Researcher: The target is the bacterial ribonuclease VapC: MIVLDTNVISELMREQPDANVKRWIKAQKPIHLAITAITIAEIQRGLARLPEGKRRTQLTVNFLNFIAEAFSGRIFPFDEEAVYRYGEIAAACESSGINTDAVNLMIAAIASSKQAAIATRNVKDFTGCNVAIINPWMDLPT

The starting design is an 83-residue minibinder: ESELRILVRELREHIAVLDRAKGRRNTRAEKKALRDKFSELRLQYVVADDDDPDAIALADEIEEAFAAVRKLLAEVEARPNAD

Predicted starting complex, target first:
Amino acid sequence: MIVLDTNVISELMREQPDANVKRWIKAQKPIHLAITAITIAEIQRGLARLPEGKRRTQLTVNFLNFIAEAFSGRIFPFDEEAVYRYGEIAAACESSGINTDAVNLMIAAIASSKQAAIATRNVKDFTGCNVAIINPWMDLPT
Amino acid sequence: ESELRILVRELREHIAVLDRAKGRRNTRAEKKALRDKFSELRLQYVVADDDDPDAIALADEIEEAFAAVRKLLAEVEARPNAD
């Protein structure tokens, strides 16, 4: 199981996604890919910042349909198990002097609760979180 | 035969299976199979290269199949039974 960070999903929704990211996704079994409710919230926030109008509405509908359809049954909430993992991860980061923001700690806690790796462009955002990290922009499948 | 063409054919087969079964009280297995195949094609289509001849040639067929899945799932989910 691999949890896709927000920047991976945002990349896939671009008109011309990075070739390495596309190649990496193509090589995965779709049932092994998941996202978090946190990622949906982040992208929804970005869409809500666009000017009101038909374009914003269409982009929002297309995004929500894509997420619900591509990740059906694999959209992980910040549930009770993740909450307990959050405390452990946050404490470890603080003890190590690492300042990881709350959004990334929640994503890491969800991934930890599912024994999943995190796919992200921003490897340093998760370095202190004791989770396996994959960078689809650089880690080419073979 | 391309992967996208295989996935479109398989998705249409699952649409037909659920459509035939939708009058029954329990279609959980048929709905799950359709959703899983829908998920697979959805992901492979979004990562298809812009110049992929199969993605270009199949684009209308894929979008039509997506619309058919959405309509059928909405129809089945609107039933009051235990489905």

Where do they meet?

Modeller: The target offers a largely nonpolar patch, including Leu12, Ile25, Pro30, Phe66 and Ala70, alongside charged Lys22, Lys26 and Glu69. The binder covers it with its second helix, helped by the following loop and third helix. All structures here, and all verdicts on binding, are computed rather than measured. Each round mutates the template, meaning the best binder so far, and is compared with it.

Researcher: Binder Arg70 forms a salt bridge with target Glu69. Would you expect glutamate in place of Arg70 to destabilise the complex?

Modeller: Yes, the complex is likely much less stable, and no reliable pose emerges. The mutation probably turns attraction to target Glu69 into repulsion. Arg70 stays.

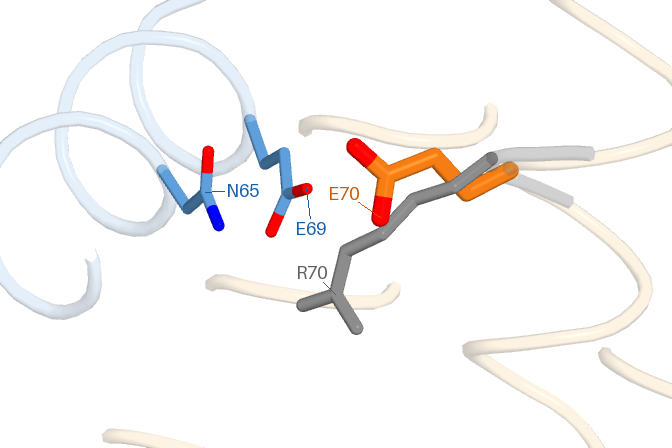
Glutamate in place of binder Arg70, overlaid on the template's pose near target Asn65 and Glu69, with the old side chain gray, the new one orange and target residues blue. In every panel, a dashed line is a polar contact in that particular model; the discussion ignores those that don't recur across predictions.

Researcher: Take lysine in place of Arg42 and asparagine in place of Leu43. The arginine lies against target Phe66 and Ala70 and pairs with Glu69; the leucine touches target Pro30, Ala70 and Phe71. Does this variant lose affinity?

Modeller: Yes, predicted affinity falls sharply, and the binder cannot be placed with confidence. Polar asparagine may suit the nonpolar patch poorly, though the lysine could share the blame. Neither is kept.

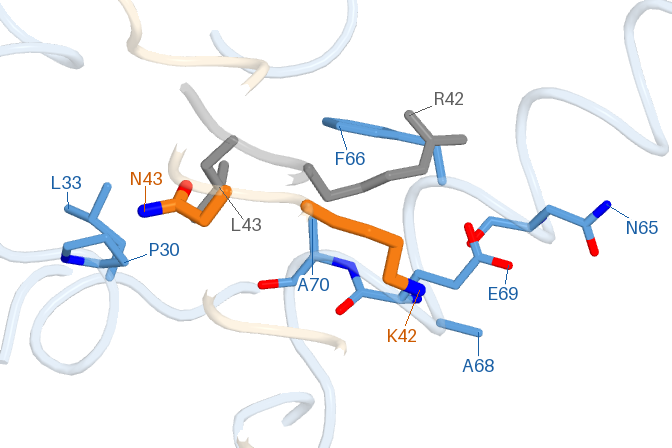
Lysine and asparagine in place of binder Arg42 and Leu43, overlaid on the template's pose near target Pro30, Phe66, Glu69 and Ala70.

Researcher: Next come valine in place of that same Arg42, proline in place of Asp50 and glutamate in place of Ala68. Loop residue Asp50 grazes target Glu15 and Gln16, while Ala68, in the third helix, has no lasting contact. Does this weaken or strengthen binding?

Modeller: It strengthens predicted binding, and the variant becomes the template. Val42 still meets target Phe66 and Ala70. Binder positions 42 and 49 lose their salt bridges, but Glu3 gains one with target Lys26, Asp36 reaches target Ile31, and Ser39 hydrogen-bonds to the backbone of target Glu69. These gains may outweigh the losses, though no single mutation can be credited.

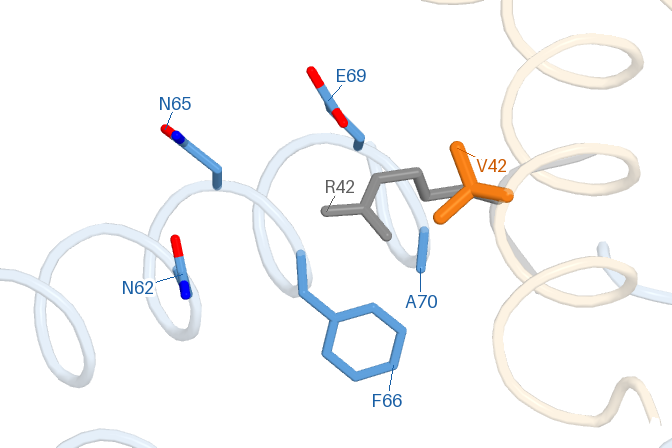
Valine in place of binder Arg42, near target Phe66, Glu69 and Ala70.

Researcher: Binder Val46, in the second helix, rests on target Leu12 and Phe66. Would you expect histidine in place of Val46 to destabilise the complex?

Modeller: No, the complex is likely stabilised, and His46 is carried forward. It keeps both neighbours and adds a hydrogen bond to the backbone of target Leu12. The gain plausibly comes from a ring that can both pack and hydrogen-bond.

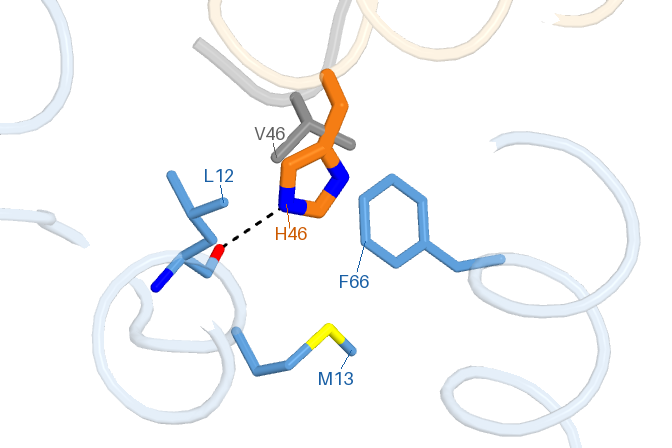
Histidine in place of binder Val46, near target Leu12, Met13 and Phe66.

Researcher: Consider arginine in place of Val42, arginine in place of Glu64 and alanine in place of Glu68. Val42 now touches target Phe66, Glu69 and Ala70; neither third-helix glutamate has a regular target partner. Does this variant lose affinity?

Modeller: Yes, a large loss is predicted, so the template stands. Arg42 regains its salt bridge with target Glu69, while binder Arg35 leaves target Ser72 and binder Val47 leaves target Ile25. These contacts hardly explain so large a drop. The shift toward positive charge might matter.

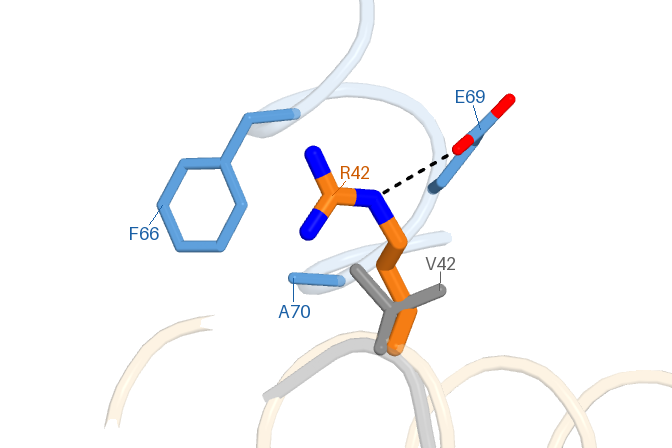
Arginine in place of binder Val42, near target Phe66, Glu69 and Ala70.

Researcher: What about glutamine in place of Glu3, glutamate in place of Val42 and methionine in place of His46? Those residues currently engage target Lys26, the patch around Glu69, and Leu12 with Phe66, respectively. Is binding weakened or strengthened?

Modeller: Greatly weakened, by prediction, with no dependable pose, so none is kept. Glu42 may repel target Glu69, and the other mutations would remove a salt bridge and histidine's hydrogen bond.

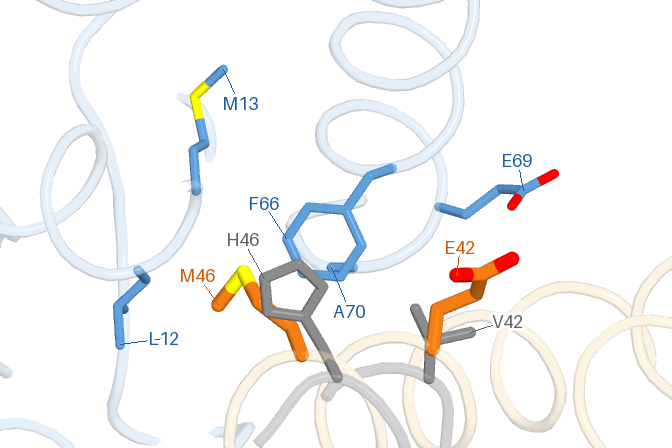
Methionine and glutamate in place of binder His46 and Val42, near target Leu12, Phe66 and Glu69.

Researcher: Now glycine in place of Asp36, isoleucine in place of Phe38 and isoleucine in place of Ala48. Asp36 touches target Ile31, Phe38 leans on target Glu69, and Ala48 skims target Lys22 and Lys26. Would you expect these to destabilise the complex?

Modeller: Yes, probably severely, and the template is unchanged. The binder's placement is uncertain. Glycine may loosen the second helix, and isoleucine may be a poor substitute for phenylalanine's broad ring.

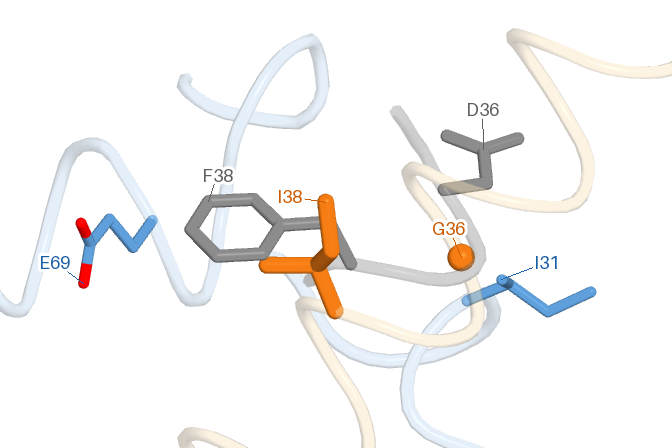
Glycine and isoleucine in place of binder Asp36 and Phe38, near target Ile31 and Glu69.

Researcher: This round has arginine in place of Val42 and aspartate in place of Pro50. The valine sits on target Phe66, Glu69 and Ala70, and the proline just brushes target Lys22. Does the variant lose affinity?

Modeller: No, it gains predicted affinity and becomes the template. Arg42 keeps that packing and adds a salt bridge to target Glu69. Asp50 has no lasting contact, but binder Asp49 pairs again with target Lys22 and Lys26, perhaps because removing proline frees the loop. Arginine also returned in an unfavourable combination, so the accompanying mutations evidently matter.

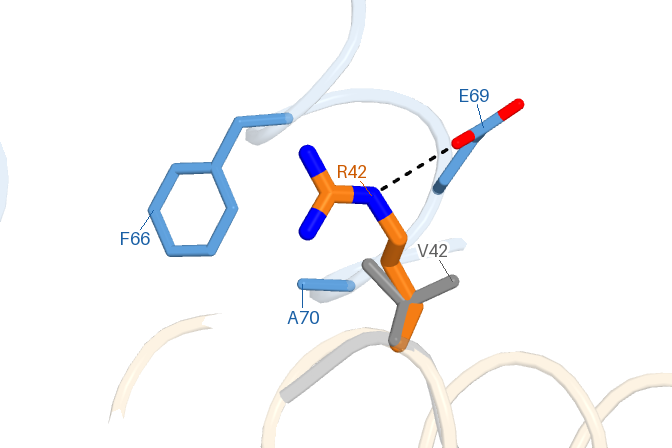
Arginine in place of binder Val42, beside target Phe66, Glu69 and Ala70.

Researcher: Take phenylalanine in place of Ser39, glutamate in place of Ala48 and tyrosine in place of Asp49. Ser39 bonds to target Glu69's backbone and touches Ala70, Ala48 grazes target Lys22, and Asp49 holds those target lysines. Do these weaken or strengthen binding?

Modeller: They weaken modelled binding greatly, leave no trustworthy pose, and are dropped. Phenylalanine may be too bulky for serine's spot, and tyrosine lacks the charge that attracts lysine.

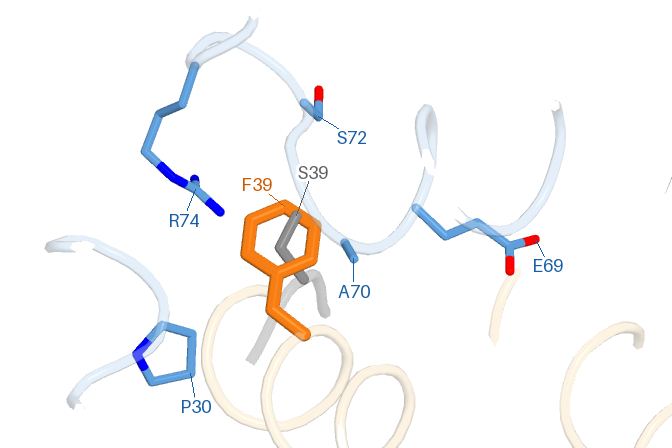
Phenylalanine in place of binder Ser39, near target Glu69, Ala70 and Arg74.

Researcher: Binder Glu3 pairs with target Lys26, and binder Leu43 now nestles against target Ile25, Pro30 and Phe66. Would you expect isoleucine in place of Glu3 and phenylalanine in place of Leu43 to destabilise the complex?

Modeller: Yes, likely by a wide margin, so both are discarded. Ile3 loses the salt bridge. Phe43 leaves target Phe66 but reaches Leu33, Ala70 and Phe71. Binder His46 stops packing against target Leu12, and binder Val47 loses its backbone hydrogen bond to target Lys26. Either the larger ring or the missing charge could unsettle the helix's fit.

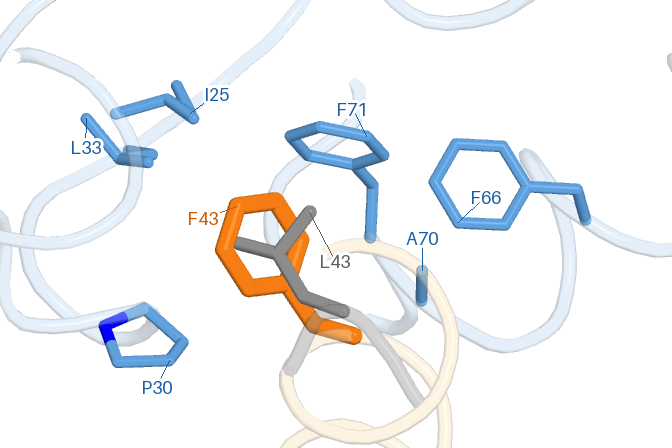
Phenylalanine in place of binder Leu43, near target Ile25, Pro30, Leu33 and Phe71.

Researcher: Binder Asp49 bridges target Lys22 and Lys26. With only glutamine in place of Asp49, does the variant lose affinity?

Modeller: Yes, computed affinity drops, and Asp49 stays. Gln49 finds no steady partner. Binder Asp51 picks up target Lys22, but binder Arg35 leaves target Ser72, and Val47's hydrogen bond to target Lys26 goes. Negative charge at position 49 seems to anchor the loop.

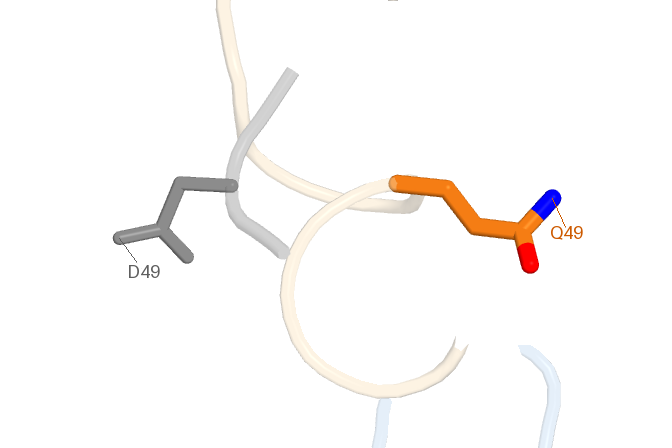
Glutamine in place of binder Asp49, with the template overlaid on the variant's pose.

Researcher: Next are asparagine in place of Phe38, lysine in place of Ser39 and glutamine in place of Val47. Phe38 and Ser39 meet the target around Glu69, and Val47 lies against target Ile25 and Lys26. Is binding weakened or strengthened?

Modeller: It is predicted to weaken greatly, so the template holds. The binder sits differently: Asn38 and Lys39 have no stable contacts, and Gln47 only skims target Pro51. Losing packing at separate points along the helix probably dislodges it.

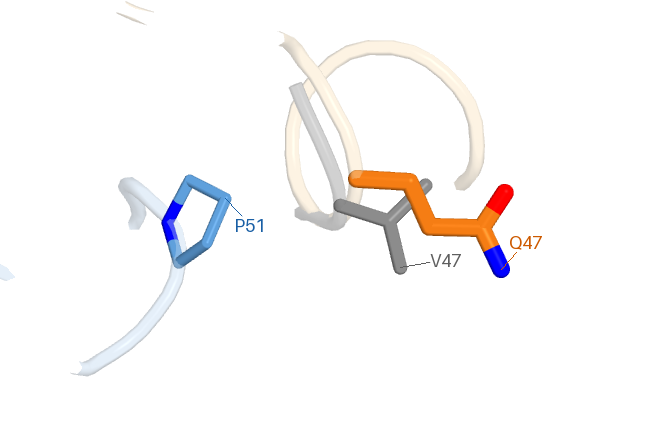
Glutamine in place of binder Val47, near target Pro51, with the template overlaid on the variant's pose.

Researcher: Binder Glu3 and Arg42 form salt bridges with target Lys26 and Glu69, respectively. Would you expect tryptophan in place of Glu3 and asparagine in place of Arg42 to destabilise the complex?

Modeller: Yes, strong destabilisation is likely, with no convincing pose, and neither is retained. Both salt bridges would go, and short, polar asparagine may pack against target Phe66 less well than arginine or valine.

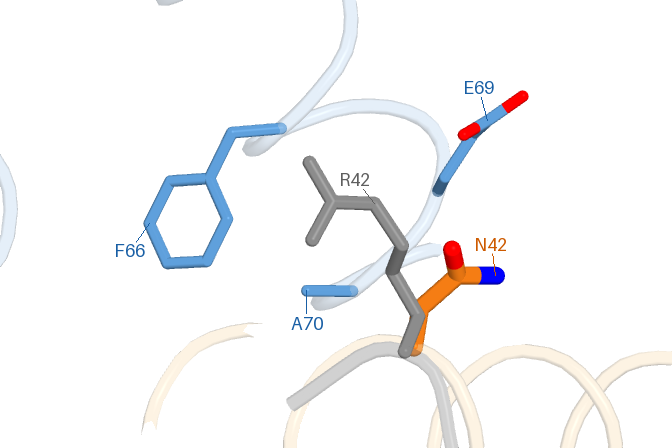
Asparagine in place of binder Arg42, near target Phe66, Glu69 and Ala70.

Researcher: Consider tyrosine in place of Arg35, arginine in place of Phe38 and isoleucine in place of Glu40. The originals touch target Ser72, Glu69 and Pro30, respectively. Does this variant lose affinity?

Modeller: Yes, much of the predicted affinity is lost, and the variant is set aside. Tyr35 scarcely reaches target Ser72, while Ile40 still meets target Pro30. Arg38 hydrogen-bonds to target Ala68's backbone, and binder Ser39 gains bonds to target Ala70 and Arg74. However, binder Glu3 parts from target Lys26, and binder Leu43 trades target Ile25 for Ala70. The new bonds may come at the cost of fit elsewhere.

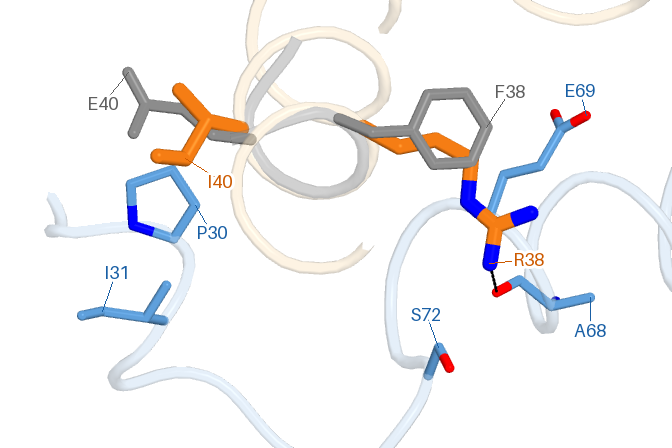
Arginine and isoleucine in place of binder Phe38 and Glu40, near target Pro30, Ala68 and Glu69.

Researcher: Glu3, in the binder's first helix, pairs with target Lys26. Does lysine in place of Glu3, on its own, weaken or strengthen binding?

Modeller: It weakens predicted binding sharply, so Glu3 stays. Lys3 puts a positive charge beside target Lys26, which also loses its hydrogen bond to binder Val47's backbone. Repulsion replacing attraction is the likely cause, and every other variant lacking Glu3 also fares poorly.

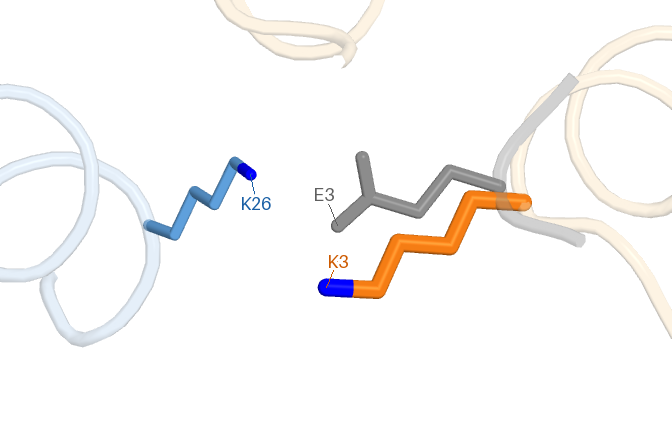
Lysine in place of binder Glu3, near target Lys26.

Researcher: Now lysine in place of Arg35, alanine in place of Asp36 and asparagine in place of Ser39. Their present target partners are Ser72, Ile31, and Glu69 with Ala70, respectively. Would you expect the complex to be destabilised?

Modeller: Yes, probably heavily, and none is adopted. Without a reliable pose, the cause is unclear. Asparagine may not fit where little serine bonds to the target's backbone, but the other mutations could contribute.

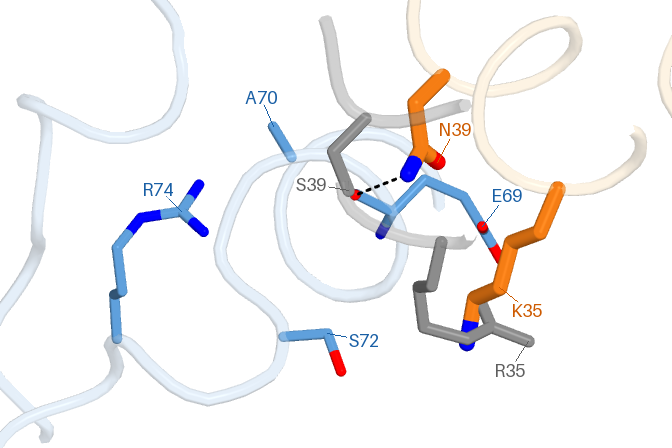
Asparagine and lysine in place of binder Ser39 and Arg35, near target Glu69, Ala70 and Ser72.

Researcher: Binder Val47 rests against target Ile25 and Lys26, its backbone bonding to that lysine. With only glutamine in place of Val47, does the variant lose affinity?

Modeller: Yes, the expected loss is large, and no clear pose is found. Val47 stays. Glutamine has the same backbone, so the likely problem is a long, polar side chain where a compact, nonpolar one fits.

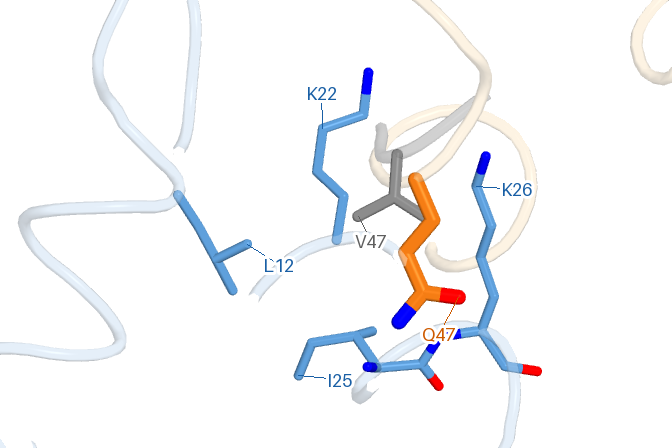
Glutamine in place of binder Val47, overlaid on the template's pose near target Lys22, Ile25 and Lys26.

Researcher: Which design is best overall?

Modeller: The template from the eighth round: ESELRILVRELREHIAVLDRAKGRRNTRAEKKALRDKFSELRLQYHVADDDDPDAIALADEIEEAFAEVRKLLAEVEARPNAD

Its interface is confidently modelled, and its predicted binding is far better than the starting design's. With Arg42 and Asp50 restored, it differs only by histidine in place of Val46 and glutamate in place of Ala68. Only the histidine's benefit is shown in isolation.

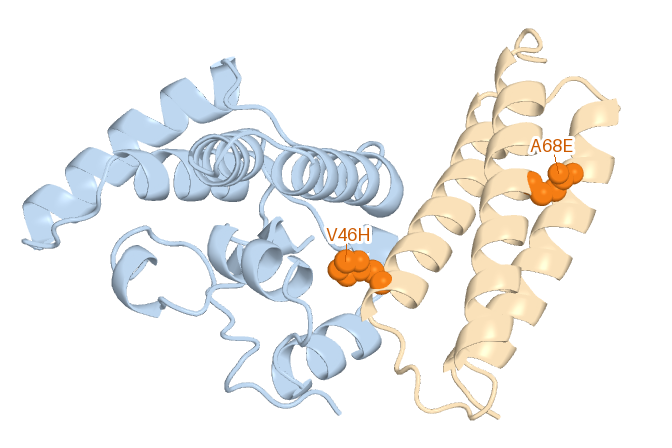
The whole final complex, with the target pale blue, the binder pale orange and side chains that differ from the start as orange spheres.

Researcher: So what does this target want from a binder?

Modeller: The predictions favour a closely packed helix flanked by complementary charges. Single mutations support histidine at binder position 46, against target Leu12 and Phe66, and compact, nonpolar Val47 against target Ile25. They also support acidic Glu3 and Asp49 facing the target's lysines, and basic Arg70 facing target Glu69.

Combined mutations suggest, less firmly, keeping the binder's aromatic Phe38, small hydrogen-bonding Ser39 and aliphatic Leu43, with arginine or valine at position 42 to cover target Phe66. The predictions argue against reversing or neutralising the flanking charges, putting polar residues at positions 43 and 47, and adding bulk at 39 or 43.